# Refining a nanobody against a Micromonospora RyR domain-containing protein

An aspartate on a helix stands out in this site: it takes hydrogen bonds from three residues of the starting nanobody. It belongs to the target, a RyR domain-containing protein from Micromonospora, shown here as what may be a single domain. Every structure and binding outcome below is computed, and none is measured.

Target sequence: MRRERETLSRQAHDIWAAKRLADGWRYGEARDDVEKTHPNLVAYEDLDDGDKSYDRELIDGTIRLLIKLGFRIGRDPT

Starting nanobody: QVQLQESGGGLVQAGGSLRLSCAASGRTFSINSMGWFRQAPGKEREFVAAIALKYGSTYDADSVKGRFAISRDNAKNTVYLQMNSLKPEDTAVYYCAASTSILLSKRSSLYAYWGQGTQVTVSS

Predicted structure:
Amino acid sequence: MRRERETLSRQAHDIWAAKRLADGWRYGEARDDVEKTHPNLVAYEDLDDGDKSYDRELIDGTIRLLIKLGFRIGRDPT
Amino acid sequence: QVQLQESGGGLVQAGGSLRLSCAASGRTFSINSMGWFRQAPGKEREFVAAIALKYGSTYDADSVKGRFAISRDNAKNTVYLQMNSLKPEDTAVYYCAASTSILLSKRSSLYAYWGQGTQVTVSS
Repeated sequence: MRRERETLSRQAHDIWAAKRLADGWRYGEARDDVEKTHPNLVAYEDLDDGDKSYDRELIDGTIRLLIKLGFRIGRDPT
Repeated sequence: QVQLQESGGGLVQAGGSLRLSCAASGRTFSINSMGWFRQAPGKEREFVAAIALKYGSTYDADSVKGRFAISRDNAKNTVYLQMNSLKPEDTAVYYCAASTSILLSKRSSLYAYWGQGTQVTVSS
């Protein structure tokens, strides 16, 4: 499950980044809403642990909600 | 298949400048970012700079910030590394690398294509 969480968190980051890039944002060392720069417009692997933690918490919370709604999450045995 | 060829390395005095080039050939439409890495004798390969080919944004290592500048010429499928204020610690083999990702990375494992390297030697 921890390996799957990292894969899901990378995907969440990549979706966010793709949307920002499409809206004209680019990498910059500091967030600047006028110039549309953001320091996290890098690969997920390049994020520090604090920034990765945000994505990980989003994924963890989503999975917990699915279980609370009555779903079971598992890998196909075949 | 993408091939990368570096050029422009050589011997230079401390405080001097060099400009490295990396020409890409083959299926260049598939690459979205390119970068430079370097490796000094006895040390691990380290990130230098990267550029997003479509957008032109750049990502520099702290150790070269303000001294090195990466740029691109998309018409020539070429990226450049302008190296100014060179120091003896900049002595290394410089490698060009390319990735299919549009997100910049300092991680060598995220680059699929590599050149053979060009030697830069900075004398004191």

Numbering runs sequentially along each chain, not by an antibody scheme. Residues named here with numbers up to 46 are the target's, and those from 55 onward are the binder's.

The aspartate is Asp46, and its partners are Tyr59 in the binder's CDR2 loop, and Ser105 and the Lys106 backbone in CDR3. Nearby, binder Leu103 rests on target Ala17, Val42 and Ala43, while framework Lys65 forms a salt bridge with target Glu29. Each variant is made from, and compared with, the best design so far, called the parent sequence.

1. T58S/S105W changes Thr58, which grazes target Tyr27, and Ser105, which hydrogen-bonds to Asp46. The pair is predicted to be severely damaging, and no reliable complex emerges. A bulky indole in place of a small hydroxyl is the likelier cause, though the edits are not tested separately.

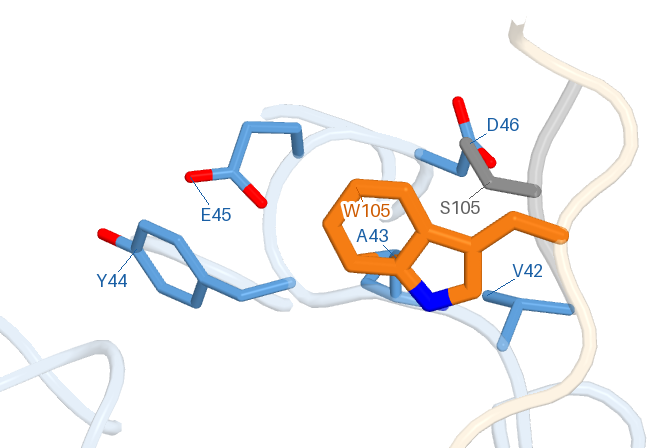
S105W beside target Ala43, Glu45 and Asp46, with the old side chain gray, the new one orange and target residues blue. Only one of the repeated predictions is pictured each time, with dashes for its possible hydrogen bonds; the description keeps to bonds found in a majority of the models.

2. Y59D/L104P replaces Tyr59, which lies against target Tyr27 and Val42 and bonds to Asp46, and Leu104, whose backbone pairs with that of Ala43. This variant is predicted to bind far more weakly. Its placement is uncertain, but a new carboxylate near Asp46 could be repelled.

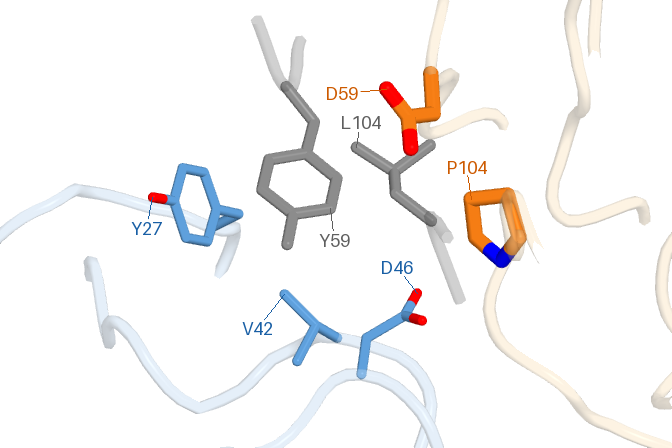
Y59D and L104P with target Tyr27, Val42 and Asp46.

3. Y55H/Y59K alters Tyr55, which has no steady target contact, and Tyr59, the partner of Tyr27, Val42 and Asp46. The combination is predicted to be advantageous and becomes the parent sequence. His55 still finds no steady partner, while Lys59 lies along Tyr27 and hydrogen-bonds to it. Elsewhere, Leu103 gains contact with target Leu41, and Arg107 forms a salt bridge with Asp46. Lysine plausibly suits this acidic neighborhood, although neither edit can take sole credit.

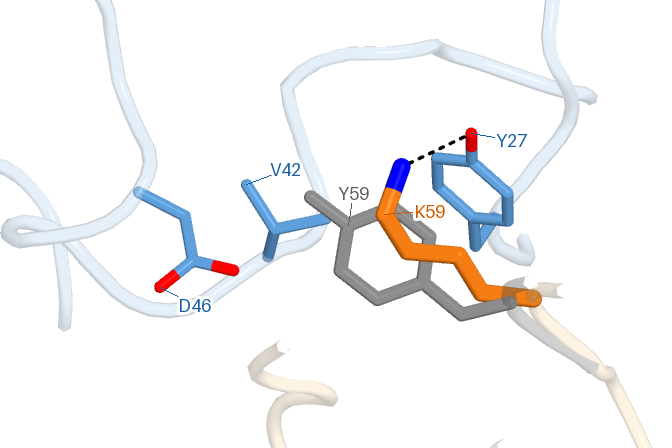
Y59K with target Tyr27, Val42 and Asp46.

4. I102R/S105N/L110Y changes three CDR3 contacts: Ile102 on target Leu21, Ser105 on Asp46 and Leu110 on Glu45. Much weaker binding is predicted, with no dependable structure. Charge on a nonpolar patch or crowding near Asp46 could each contribute.

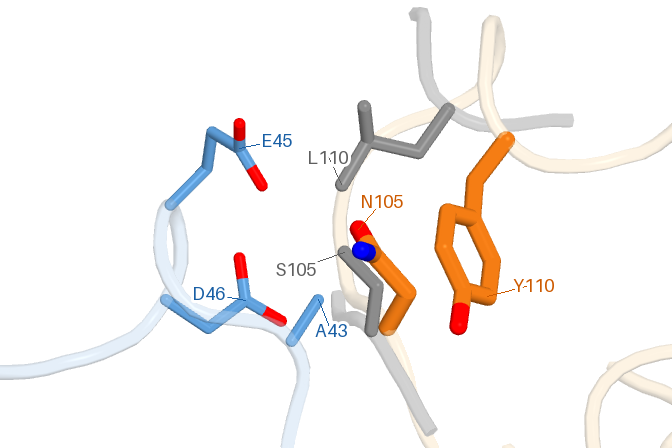
L110Y and S105N near target Ala43, Glu45 and Asp46.

5. L103F/L104D/L110I edits three leucines. Leu103 sits among target Ala17, Leu41, Val42 and Ala43, Leu104 bonds to the Ala43 backbone, and Leu110 touches Glu45. Together the edits are predicted to be highly damaging. No trustworthy contacts can be read, but phenylalanine may overfill its space, and aspartate adds charge to an already acidic site.

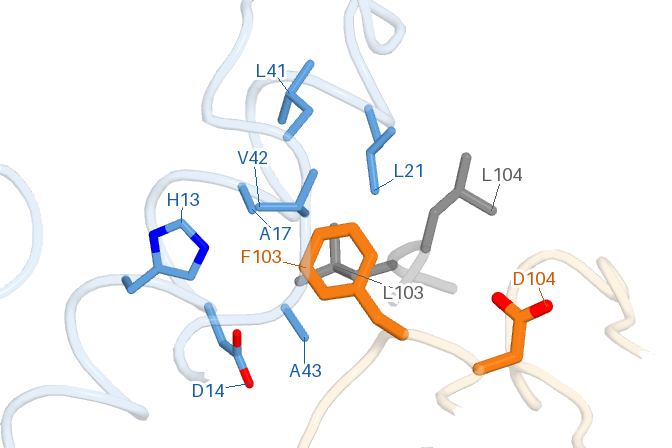
L103F and L104D among target Ala17, Leu21, Leu41, Val42 and Ala43.

6. L104P changes only the leucine whose backbone bonds to target Ala43. The variant is predicted to bind more tightly and is carried forward. The bond survives, which implies that it uses the binder's carbonyl, since proline has no amide hydrogen. His55 now meets target Leu21 and Ala22 and makes a backbone hydrogen bond with Arg26, while Ile102 leaves Leu21. Proline may stiffen CDR3 in a useful shape, and the result points to Y59D as the problem in variant 2.

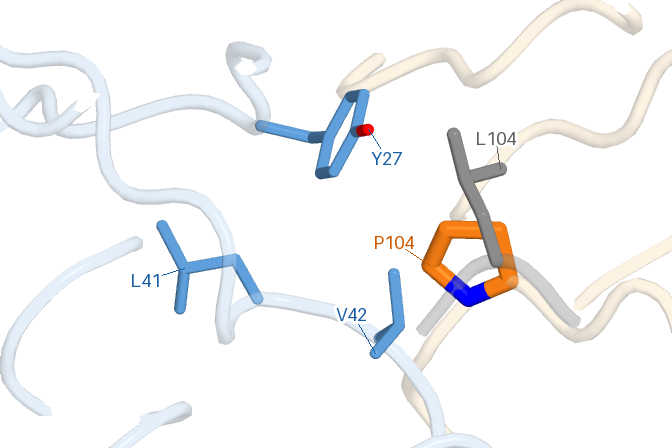
L104P near target Tyr27, Leu41 and Val42.

7. R107G removes a side chain that lies against target Glu45, hydrogen-bonds to its backbone and forms a salt bridge with Asp46. The edit is predicted to be damaging. Gly107 only brushes Asp46, so lost side-chain contact, perhaps with added loop flexibility, is the likely cost.

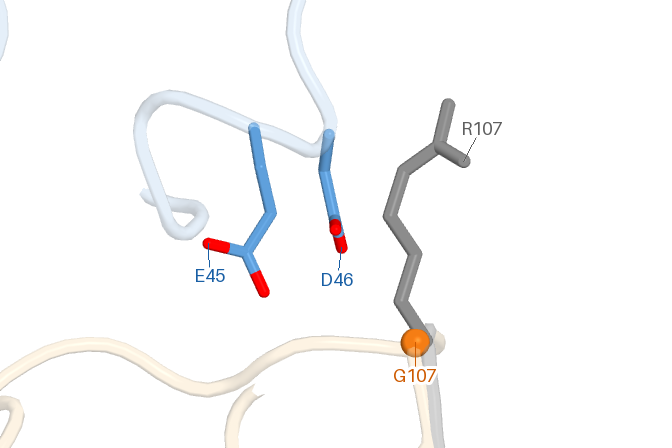
R107G beside target Glu45 and Asp46.

8. H55D/K106V replaces His55, which contacts target Leu21, Ala22 and Arg26, and Lys106, whose backbone bonds to Asp46. The nanobody is predicted to bind much more weakly and cannot be placed with confidence. Aspartate may sit poorly on nonpolar residues, and branched valine may distort the loop. Both edits also shift the binder's charge toward negative.

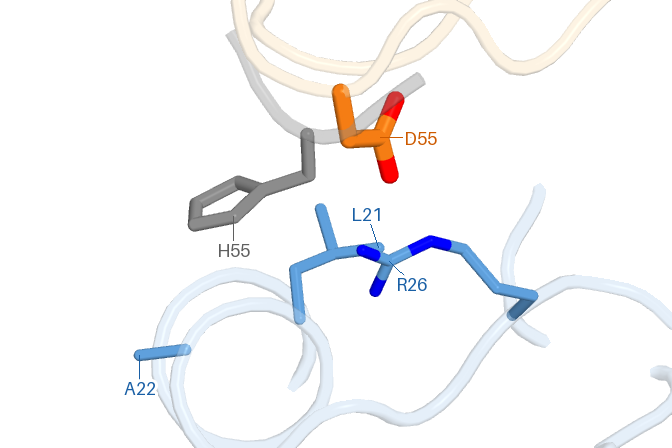
H55D with target Leu21, Ala22 and Arg26.

9. I102Y/L103A/R107Q alters Ile102, now on target Ala18, Leu103 in its four-residue nonpolar patch, and Arg107 on Glu45 and Asp46. The set is predicted to be severely damaging, leaving the interface unresolved. Alanine would leave much of the patch uncovered, though the other edits may share the blame.

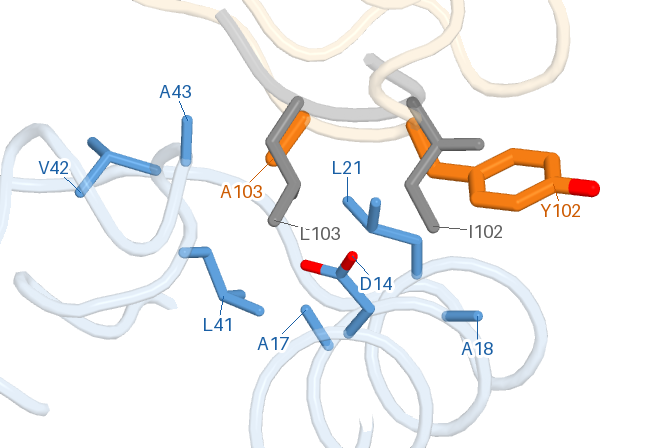
L103A and I102Y among target Ala17, Ala18, Leu41, Val42 and Ala43.

10. I102L swaps the isoleucine on target Ala18 for its isomer. It is predicted to be tolerated, with binding about unchanged, so the parent sequence stays. Leu102 reaches both Ala18 and Leu21, showing that an added contact need not bring a gain.

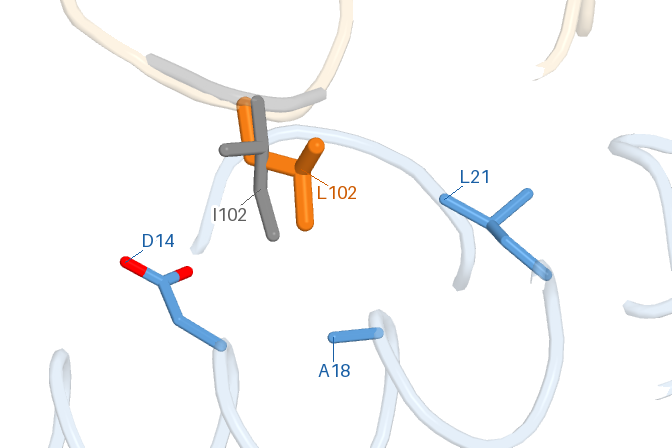
I102L near target Asp14, Ala18 and Leu21.

11. G56Q adds a side chain to a CDR2 glycine that skims target Arg26. Predicted binding is essentially the same, and the edit is not kept. Gln56 makes equally marginal contact, which probably explains why it is tolerated.

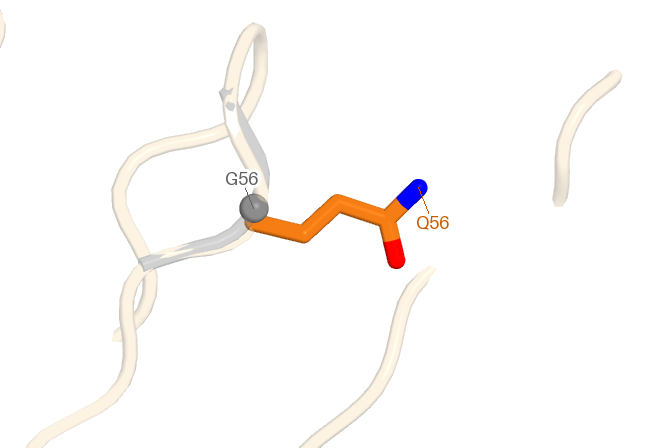
G56Q, with no target residue close enough to be drawn.

12. S57Q/T58W/P104W enlarges three residues. Ser57 rests on target Arg26 and bonds to the Tyr27 backbone, Thr58 grazes Tyr27, and Pro104 pairs with Ala43. This variant is predicted to bind far more weakly, with no credible arrangement of the chains. Losing serine's short-range bond or proline's rigidity might be responsible, as might the added bulk.

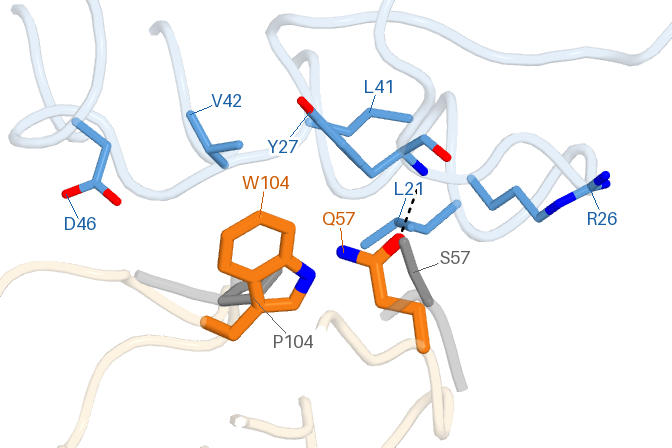
P104W and S57Q near target Arg26, Tyr27, Leu41 and Val42.

13. S57W/L103W puts tryptophan in place of Ser57, against target Arg26 and Tyr27, and Leu103, in the patch around Val42. The pair is predicted to be very damaging. The modelled complex is unreliable, but both positions already lie against the target and may lack room for an indole.

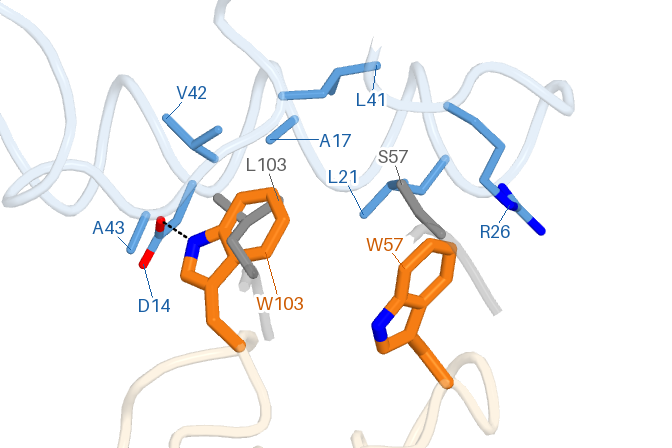
L103W and S57W with target Ala17, Arg26, Leu41, Val42 and Ala43.

14. S101G/S105R changes Ser101, in faint contact with target Ala43, and Ser105, bonded to Asp46. Far weaker binding is predicted, and no convincing complex forms. Arginine could in principle pair with aspartate, but it may be too long for a position where serine already reaches. Glycine may also loosen the loop.

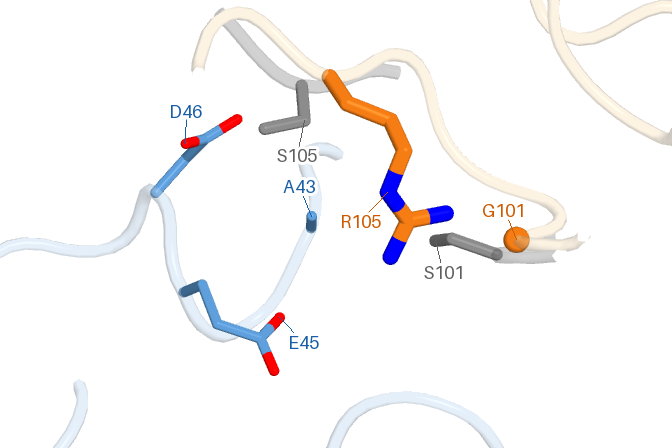
S105R and S101G near target Ala43, Glu45 and Asp46.

15. S105D/L110Y replaces the serine bonded to target Asp46 and the leucine lying on Glu45. These edits are predicted to be strongly damaging. The geometry is uncertain, but exchanging a hydrogen-bond donor for a carboxylate beside two acidic residues would be expected to cause repulsion. Tyrosine's share is unknown.

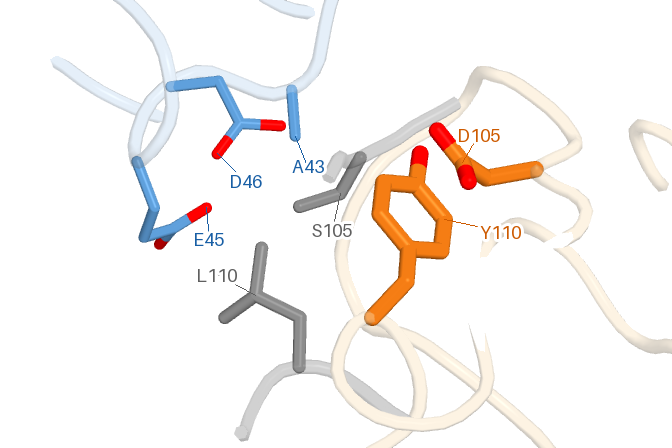
L110Y and S105D beside target Ala43, Glu45 and Asp46.

16. T58S/R107L/L110M edits Thr58 at the edge of target Tyr27, Arg107 on Glu45 and Asp46, and Leu110 on Glu45. The result is predicted to bind more tightly and becomes the parent sequence. Ser58 and Met110 keep their predecessors' contacts, while Leu107 lies against Glu45 and Asp46 without arginine's polar bonds. Read with variant 7, this suggests that position 107 needs to cover surface more than it needs a charge. The contacts do not show which edit brings the gain.

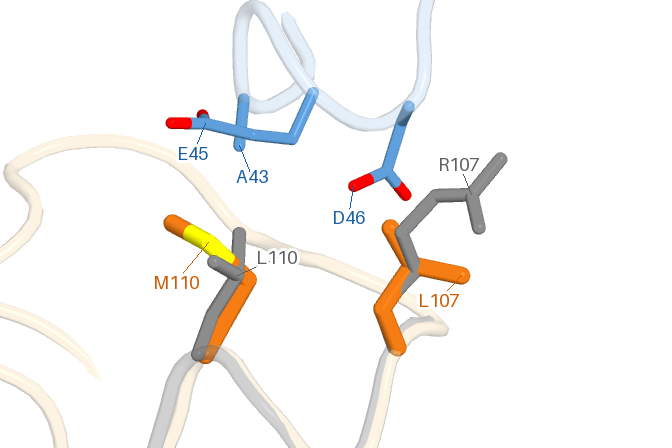
R107L and L110M with target Ala43, Glu45 and Asp46.

17. S105G/L107F removes the hydroxyl bonded to target Asp46 and enlarges the leucine on Glu45 and Asp46. The variant is predicted to bind more weakly. Phe107 keeps both partners, but Gly105 only skims Ala43 and Asp46, and Lys59 loses its hydrogen bond to Tyr27. New packing of Lys106 on Asp46 and Met110 on Ala43 apparently fails to repay the lost bonds.

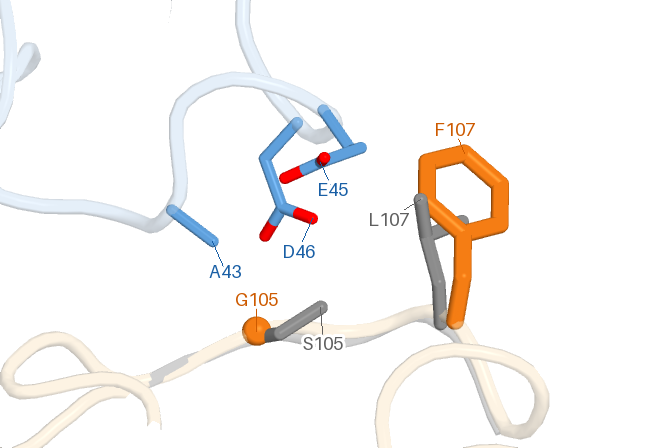
L107F and S105G near target Ala43, Glu45 and Asp46.

18. P104R/S105D changes the neighbors that hydrogen-bond to target Ala43 and Asp46. The pair is predicted to be severely damaging, with no well-defined binding mode. As in variant 15, Asp105 would face a like charge, and here the loop also loses proline's constraint.

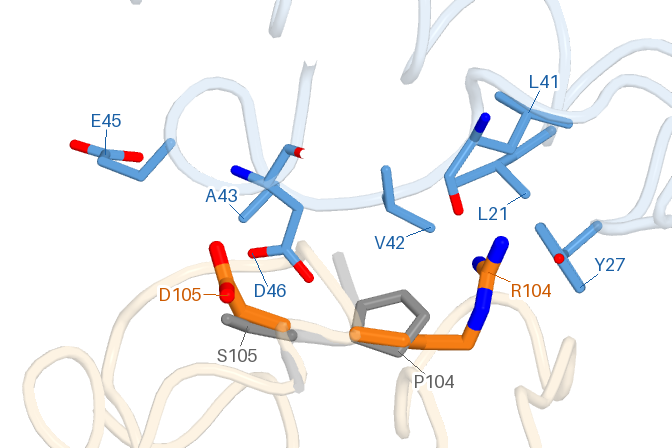
P104R and S105D laid onto the parent sequence's pose, near target Tyr27, Val42, Ala43 and Asp46.

19. S58G/I102R alters Ser58, which lightly touches target Tyr27, and Ile102, which rests on Ala18. The nanobody is predicted to bind much more weakly, and its contacts cannot be assigned. Variant 4 also contains I102R, suggesting that arginine suits this nonpolar surface poorly, although neither variant isolates it.

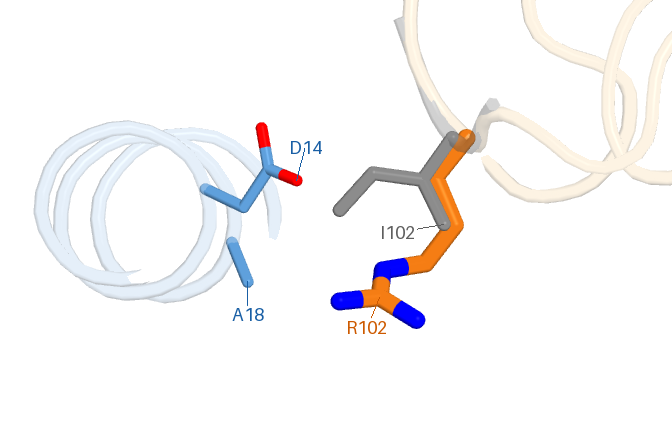
I102R beside target Asp14 and Ala18.

The best design overall is variant 16, which carries Y55H/T58S/Y59K/L104P/R107L/L110M. It is predicted to bind far more tightly than the starting nanobody, through a confidently modelled interface.

Final sequence: QVQLQESGGGLVQAGGSLRLSCAASGRTFSINSMGWFRQAPGKEREFVAAIALKHGSSKDADSVKGRFAISRDNAKNTVYLQMNSLKPEDTAVYYCAASTSILPSKLSSMYAYWGQGTQVTVSS

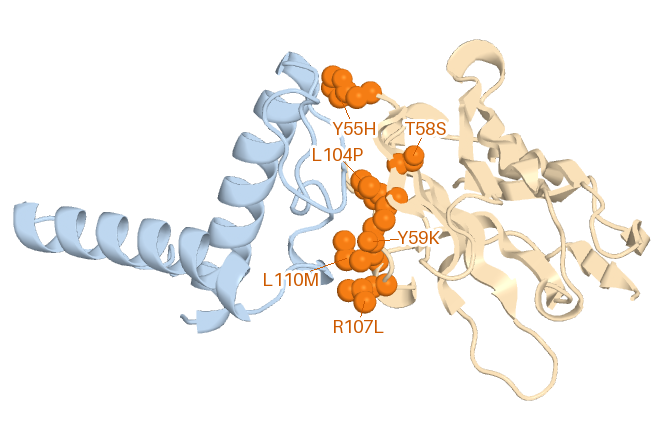
The final complex, with the target pale blue, the binder pale orange and side chains that differ from the start as orange spheres.

Against this target, the predictions favor a closely fitted CDR3. Leu103 covers target Ala17, Leu41, Val42 and Ala43, Pro104 holds the backbone bond to Ala43, and the small hydroxyl of Ser105 joins the Lys106 backbone in engaging Asp46. Medium-sized nonpolar side chains suit the flanks: isoleucine or leucine at 102, leucine at 107 and methionine at 110. A salt bridge from position 107 appears dispensable.

In CDR2, the favored combination places His55 on target Leu21 and Ala22, a small polar Ser57 by Arg26, and Lys59 along Tyr27, with framework Lys65 paired to Glu29. Position 56 accepts either glycine or glutamine.

The predictions disfavor new acidic residues at the interface, aromatic or very small residues at 103, larger ones at 57, arginine at 102, glycine at 107 and every replacement tried for Ser105. Apart from glycine at 107, these warnings come from combined edits, so each remains an inference.